Engineer: The target is a SprT family metallopeptidase from Limosilactobacillus: MNNADLQRLTEQWSLAAFHRPFAHRIFFNSRLKTTGGRYHLEDGHIDINPLMYTEFDLANLKRVVLHELCHYHLHQTGQDYHHRSTAFRTLLAQVGGSRYAPVTSKARPRKVKWVYQCSGCGITIGRQRRFNTRRYVCRRCGHHFYLKN

The starting design is an 89-residue minibinder: QEPDEVEFNSEDLFYLIQENAEEFREFARRNGRRGRRRRRLDEEDDTESDEFVDEMADFVLLVLRRLGIRPRRIRFDLGGDADLLEFLV

Where does it sit?

Analyst: Across two patches. Its first helix meets the target's His67, His71, His82 and His83, while its last strand pairs with the target's Arg135 to Arg139 stretch, beside a hydrophobic surface. Acidic binder residues in between face the target's Lys33 to Thr35 loop and several arginines. The structures, like every effect on binding, are computed predictions rather than measurements.

Engineer: The start is our baseline until something beats it. Binder Glu44 hydrogen-bonds to that loop, and binder Asp81 touches the target's Ile125 and Gly126. Will Glu44→Asp/Asp81→Gln let the binder engage more strongly?

Analyst: No, about as strongly in the prediction, so the baseline stays. The shorter Asp44 still bonds to the loop, and Gln81 keeps both contacts, which probably explains the tie.

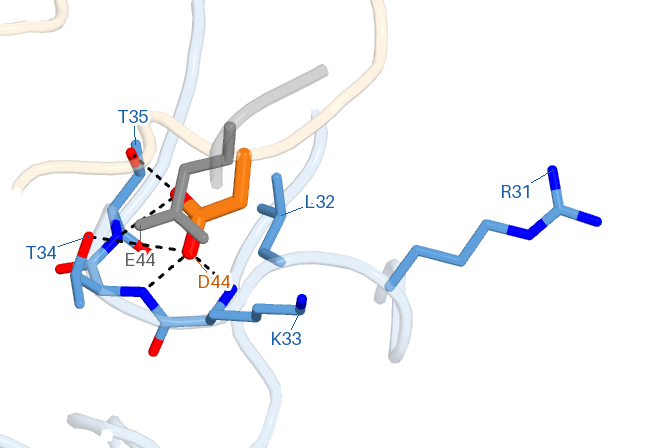
Glu44→Asp beside target Arg31 to Thr35, with the old side chain gray, the new one orange and target residues blue. Only one of the repeated predictions is pictured each time, with dashes for its possible hydrogen bonds; the text follows the consensus of the predictions, so the two can differ.

Engineer: Binder Asn9 grazes the target's His83, Arg99 and Tyr100, and binder Phe87 rests on target Arg135 and Tyr136. Is Asn9→Asp/Phe87→Leu a gain or a loss?

Analyst: Seemingly a gain, as modelled, and both changes enter the baseline. Binder Asp9 and Asp12 form salt bridges with target Arg99, while Leu87 keeps the ring's partners. Better charge pairing is a plausible reason, though neither change is tested alone.

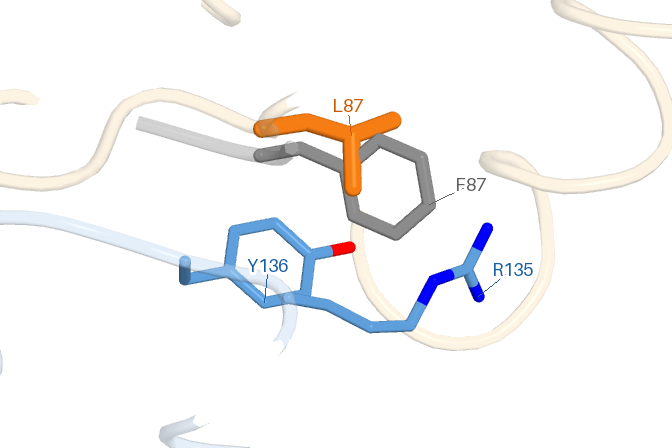
Phe87→Leu beside target Arg135 and Tyr136.

Engineer: Binder Glu11 hydrogen-bonds to the target's His67, His71 and His83, but lies near its like-charged Glu68. Binder Asp77 brushes target Tyr100. Say whether Glu11→Arg/Asp77→Phe raises binding.

Analyst: It doesn't; it lowers predicted binding. Arg11 pairs with Glu68, but bonds to only His67 among those histidines and approaches the target's positive Arg99. Phe77 leans on target Arg139. The histidine cluster may prefer an acid, although Phe77 could share the blame.

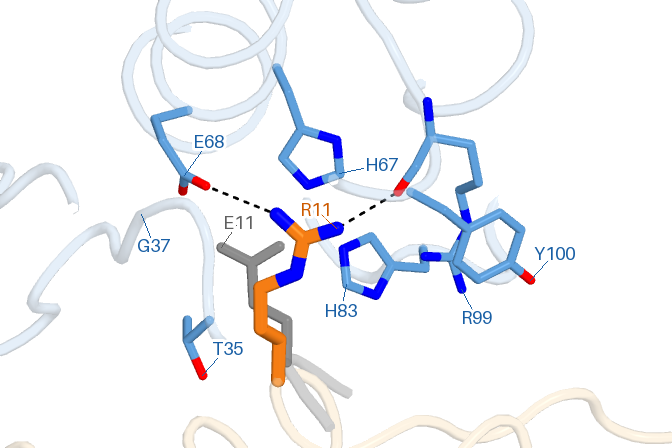
Glu11→Arg among target His67, Glu68, His83 and Arg99.

Engineer: Binder Glu19 hydrogen-bonds to target Tyr81 and His82, and binder Asp81 to the backbone of target Gly126. What's the likely effect of Glu19→Gln/Asp81→Val?

Analyst: A loss in binding is predicted. Gln19 keeps its hydrogen bonds, while Val81 lies against target Ile125 and Arg127 without the Gly126 bond. That missing bond may matter, as may removing two acids that face a basic target.

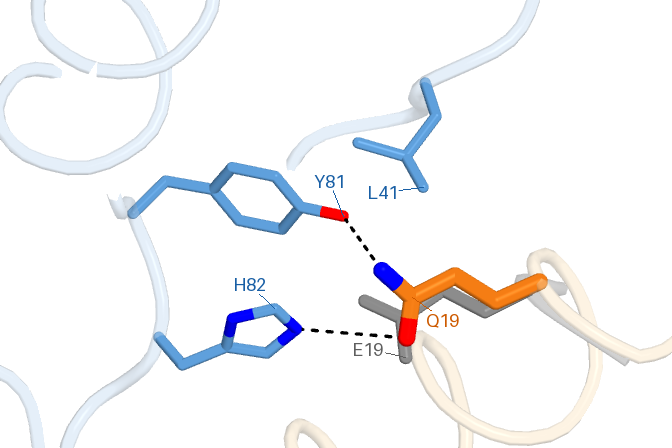
Glu19→Gln beside target Leu41, Tyr81 and His82.

Engineer: Binder Glu7, in the first strand, hydrogen-bonds to target Tyr100. Should Glu7→Tyr be considered a gain-of-binding variant?

Analyst: No, the computed effect is neutral. Tyr7 makes a hydrogen bond to the same residue, suggesting that this contact needs no charge.

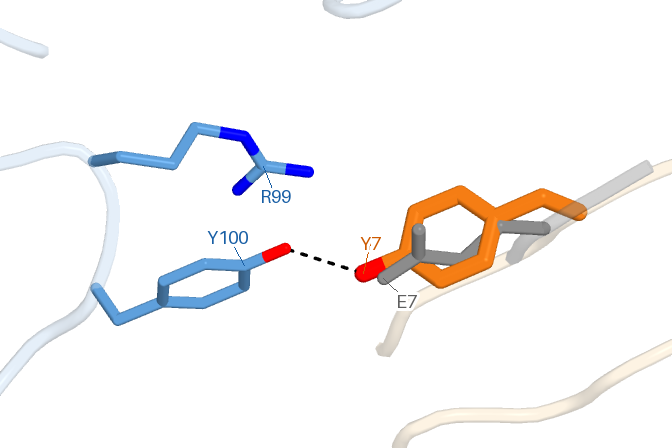
Glu7→Tyr near target Arg99 and Tyr100.

Engineer: Binder Ser10, in the first helix, only just reaches target Thr35. Will Ser10→Leu make the binder engage more strongly?

Analyst: No, it is predicted to engage about as strongly. Leu10 merely skims target Thr34 and Thr35, so its hydrophobic bulk apparently finds little to bury itself against.

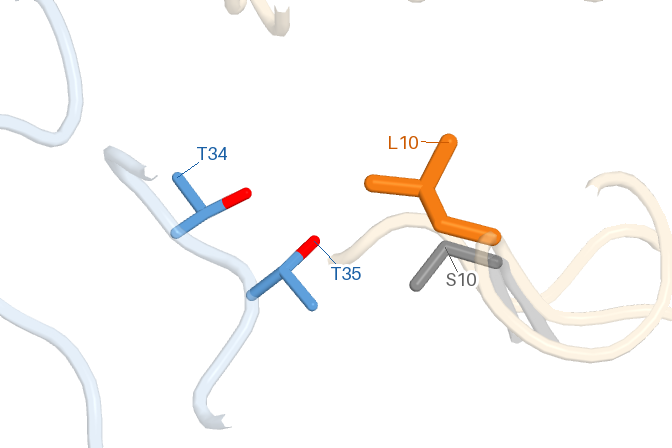
Ser10→Leu near target Thr34 and Thr35.

Engineer: Binder Val53 sits against target Tyr136. Binder Glu86 pairs its backbone with target Val137 and touches target Arg139. Is Val53→Trp/Glu86→Asp a gain or a loss?

Analyst: Seemingly neither; the prediction is a wash. Asp86 retains the pairing and adds a salt bridge to Arg139, but Trp53 hardly meets Tyr136. The two effects may cancel.

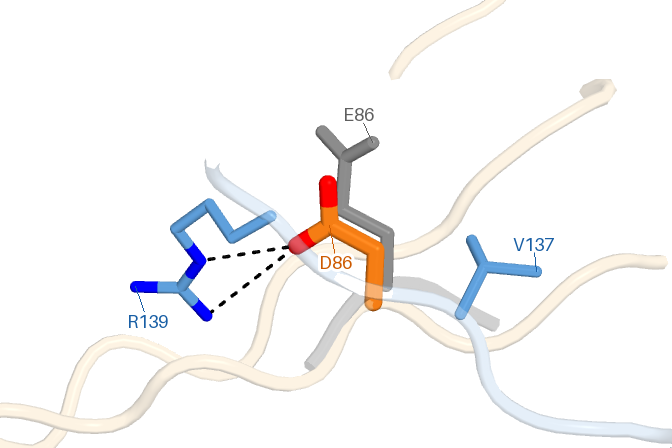
Glu86→Asp beside target Val137 and Arg139.

Engineer: Binder Leu61, in the fifth helix, has only glancing contact with target Arg135. Say whether Leu61→Trp raises binding.

Analyst: It doesn't; modelled binding is flat. Trp61 finds no lasting partner on the target, so this position probably lies too far out for size to help.

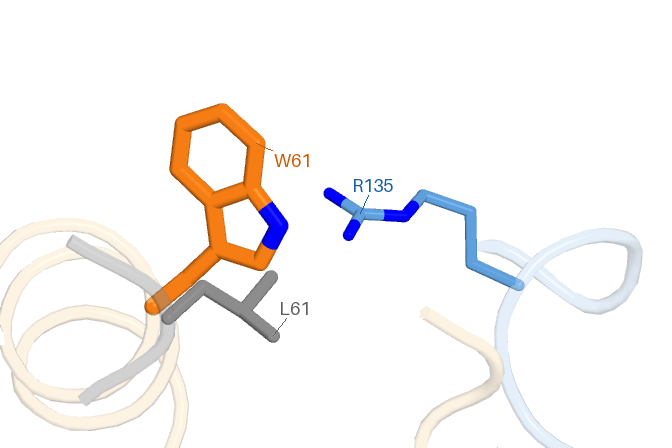
Leu61→Trp with target Arg135.

Engineer: Binder Ala82 grazes target Arg127, and binder Leu85, in the last strand, nestles among the target's Ile125, Phe131, Tyr136 and Phe145. What's the likely effect of Ala82→Leu/Leu85→Glu?

Analyst: Likely a loss, by the prediction. Neither new residue holds a contact, the binder shifts, and its Asp81 lets go of target Ile125 and Gly126. Burying a charge is costly, so Glu85 is the natural suspect, though this step doesn't isolate it.

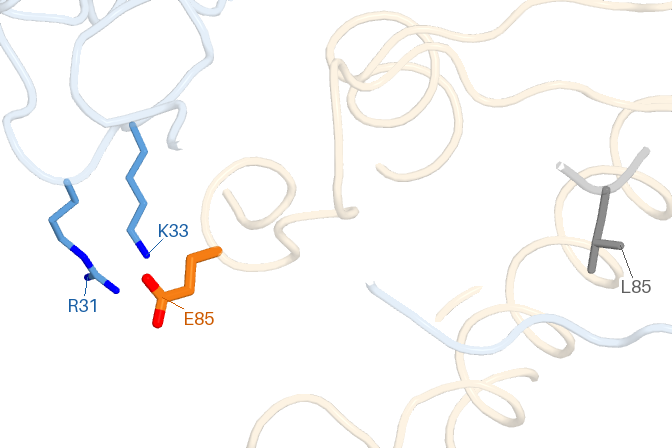
Leu85→Glu with target Arg31 and Lys33, the old binder laid onto the new pose.

Engineer: In the binder's first helix, Asp12 bonds to target His83 and Arg99, and Glu19 to target Tyr81 and His82. Should Asp12→Pro/Glu19→Phe count as a gain?

Analyst: No, it loses a great deal of predicted binding. The binder cannot be placed reliably, so its new contacts are unknown. Proline may distort the helix, and phenylalanine cannot supply glutamate's hydrogen bonds; either could contribute.

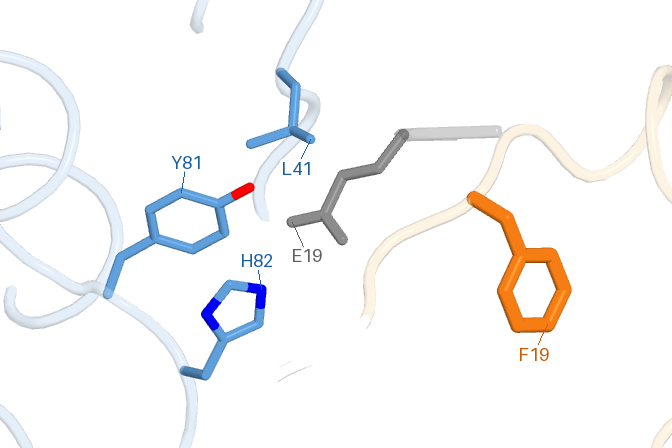
Glu19→Phe near target Leu41, Tyr81 and His82, the variant laid onto the earlier design's pose.

Engineer: Binder Phe14 lies on the target's Arg38 and His40, and binder Asp83 bonds through its backbone to target Arg139. Will Phe14→Gln/Asp83→Gln strengthen engagement?

Analyst: No, computed binding is about the same. Gln14 has no stable contact and Gln83 scarcely reaches Arg139. Those contacts may be dispensable, or offset by a new salt bridge from binder Asp54 to target Arg129.

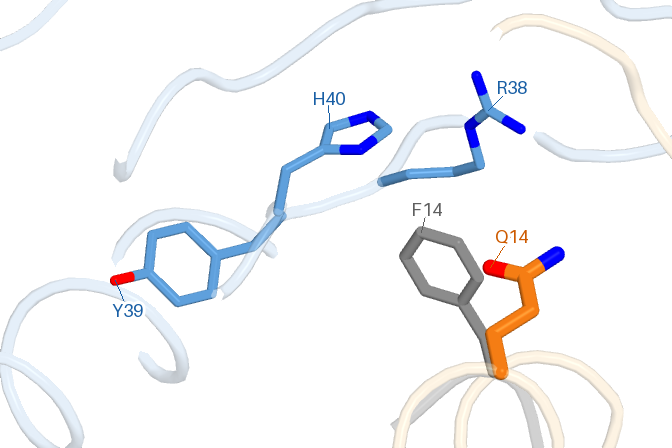
Phe14→Gln beside target Arg38, Tyr39 and His40.

Engineer: Back to binder Ser10 and its faint contact with target Thr35. Is Ser10→Arg a gain or a loss, in your view?

Analyst: A predicted gain, and it joins the baseline. Arg10 hydrogen-bonds to target Thr34, and binder Asp9 and Asp12 form salt bridges with target Arg84, though Asp12 leaves target His83. Since leucine made no difference here, a long polar side chain seems to help, perhaps by resettling its neighbours.

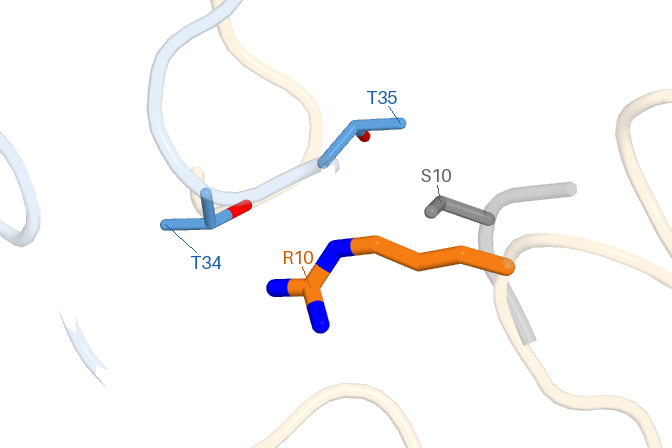
Ser10→Arg near target Thr34 and Thr35.

Engineer: Binder Glu5, in the first strand, has no regular partner on the target. Say whether Glu5→Tyr raises binding.

Analyst: It doesn't; predicted binding is flat. Tyr5 finds no partner either, as one would expect outside the interface.

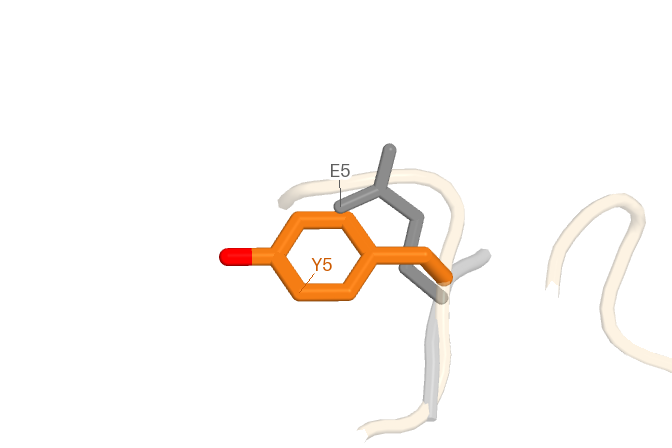
Glu5→Tyr, with no target residue close enough to be drawn.

Engineer: Binder Leu88 pairs its backbone with target Arg135, and packs against that residue and target Val137. What's the likely effect of Leu88→Lys?

Analyst: Likely no real change in modelled binding. Lys88 gives up the packing but keeps the backbone bond, which suggests that strand pairing matters more here than the side chain.

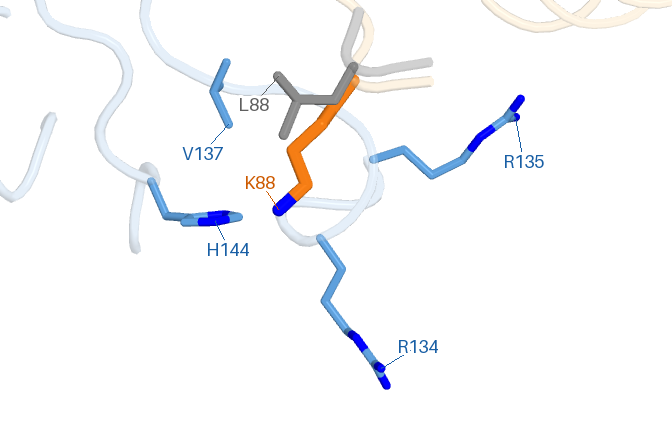
Leu88→Lys among target Arg134, Arg135, Val137 and His144.

Engineer: The binder's own Arg38, in its third helix, makes no lasting target contact, and its Asp83 has that backbone bond to target Arg139. Should Arg38→Leu/Asp83→Ser be considered a gain?

Analyst: Yes, it gains predicted binding, and both changes are carried forward. Leu38 stays off the target and Ser83 keeps the same bond, so local contacts don't explain it. Elsewhere, binder Asp45 gains bonds to the backbone of target Thr34 and Thr35, and binder Glu55 pairs with target Arg129. The benefit may be indirect.

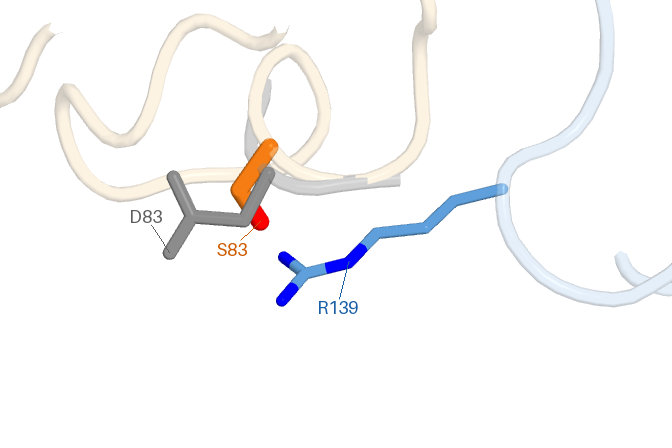
Asp83→Ser beside target Arg139.

Engineer: Binder Glu11 now hydrogen-bonds to target His67 and His71, while binder Ala82 still skims target Arg127. Will Glu11→Asp/Ala82→Met let the binder engage more strongly?

Analyst: No, far less strongly, according to the prediction. Asp11 bonds to target His67 and His83, misses His71 and sits near the target's negative Glu68. Binder Asp9 also loses its bridge to target Arg84. Met82 remains marginal, so I suspect that glutamate's extra reach matters, without proof from a single change.

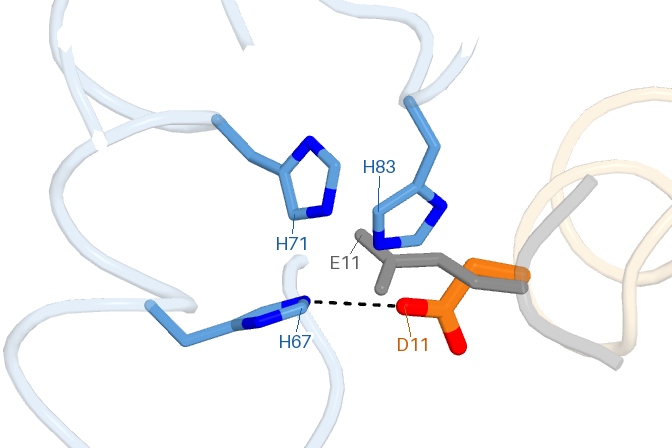
Glu11→Asp among target His67, His71 and His83.

Engineer: Binder Asp45 hydrogen-bonds along the target's Lys33 to Thr35 loop, and binder Asp81 touches target Ile125 and Gly126. Is Asp45→Glu/Asp81→Glu a gain or a loss?

Analyst: Seemingly a loss, as computed. Glu45 comes away from the loop. Glu81 keeps its contacts and gains a salt bridge to target Arg110, while binder Asp50 loses its own to that arginine. The loop probably suits the shorter acid at position 45.

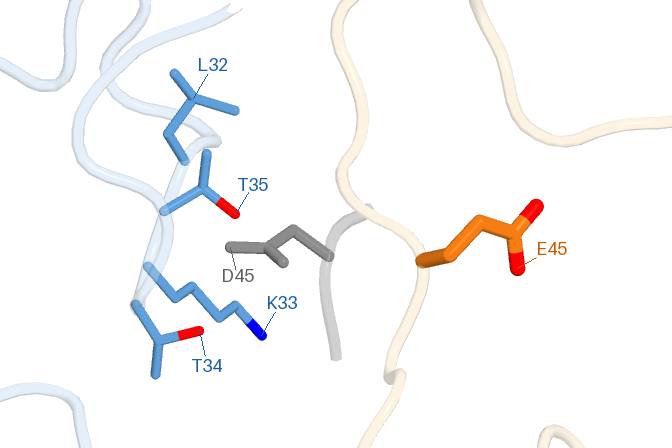
Asp45→Glu beside target Leu32 to Thr35.

Engineer: In this baseline, binder Arg10 only brushes target Thr34, and binder Leu87 rests on target Arg135 and Tyr136. What's the likely effect of Arg10→Leu/Leu87→Trp?

Analyst: A large loss in binding is expected. Trp87 hydrogen-bonds to Tyr136 but leaves Arg135. Leu10 hardly meets the target, and binder Asp9 and Asp12 lose contacts with target Arg84. Giving up arginine's earlier benefit probably contributes, and tryptophan may be too bulky.

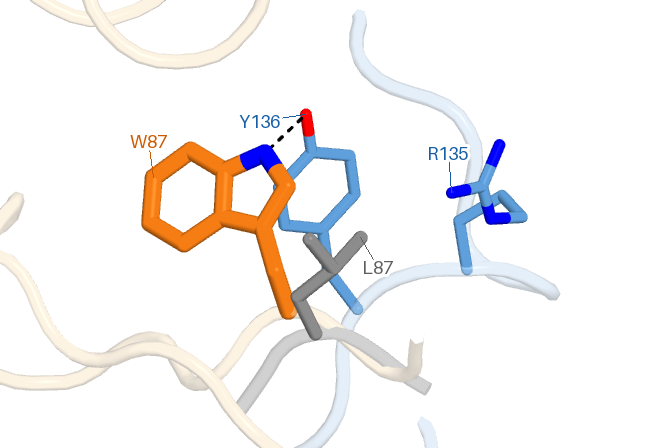
Leu87→Trp beside target Arg135 and Tyr136.

Engineer: Binder Asp50 has a salt bridge to target Arg110 and a backbone bond to target Arg127. Binder Glu86 touches target Val137 and Arg139. Should Asp50→Asn/Glu86→Gly count as a gain?

Analyst: No, it loses predicted binding. Asn50 bonds to Arg127 but lacks the salt bridge, and Gly86 keeps the Val137 pairing without touching Arg139. Removing two acids near arginines is a plausible cause, and glycine may also loosen the strand.

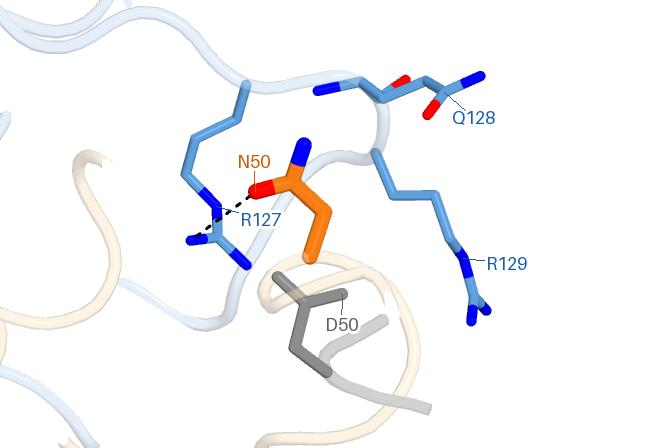
Asp50→Asn near target Arg127, Gln128 and Arg129, the old binder laid onto the new pose.

Engineer: Which design comes out best overall?

Analyst: The one carrying Asn9→Asp/Ser10→Arg/Arg38→Leu/Asp83→Ser/Phe87→Leu. Its interface is confidently modelled, and it ranks far above the start in predicted binding: QEPDEVEFDREDLFYLIQENAEEFREFARRNGRRGRRLRRLDEEDDTESDEFVDEMADFVLLVLRRLGIRPRRIRFDLGGDASLLELLV

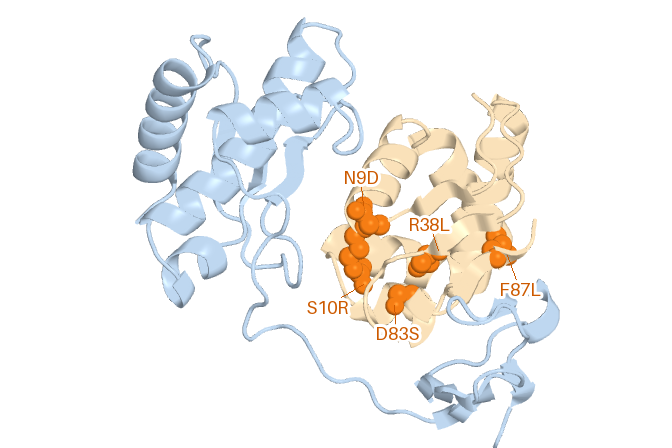
The final complex, with the target pale blue, the binder pale orange and side chains that differ from the start as orange spheres.

Engineer: So what does this target want from a binder?

Analyst: The predictions favor an acidic helix and a hydrophobic strand, though paired changes leave many individual preferences inferred. In and beside the binder's first helix, they favor Glu11 reaching the target's histidines, Asp9 and Asp12 near target Arg84, arginine at 10 and a hydrogen-bonding residue such as glutamate at 19. Binder Tyr15 and Gln18 also make contacts but go untested. In the binder's middle, they favor a short acid at 45 for the threonine loop, and acids such as Asp50 facing arginines. Its last strand does best with Leu85 on the hydrophobic patch, a moderate hydrophobic side chain at 87, and backbone pairing at 86 and 88.

The changes to avoid are those found in variants predicted to bind worse: shortening Glu11 or reversing its charge, proline at 12 with phenylalanine at 19, lengthening Asp45, a charge at 85, tryptophan at 87 with leucine at 10, and removing interface acids in pairs. Adding aromatic bulk at peripheral positions such as 5 and 61 brings no predicted benefit.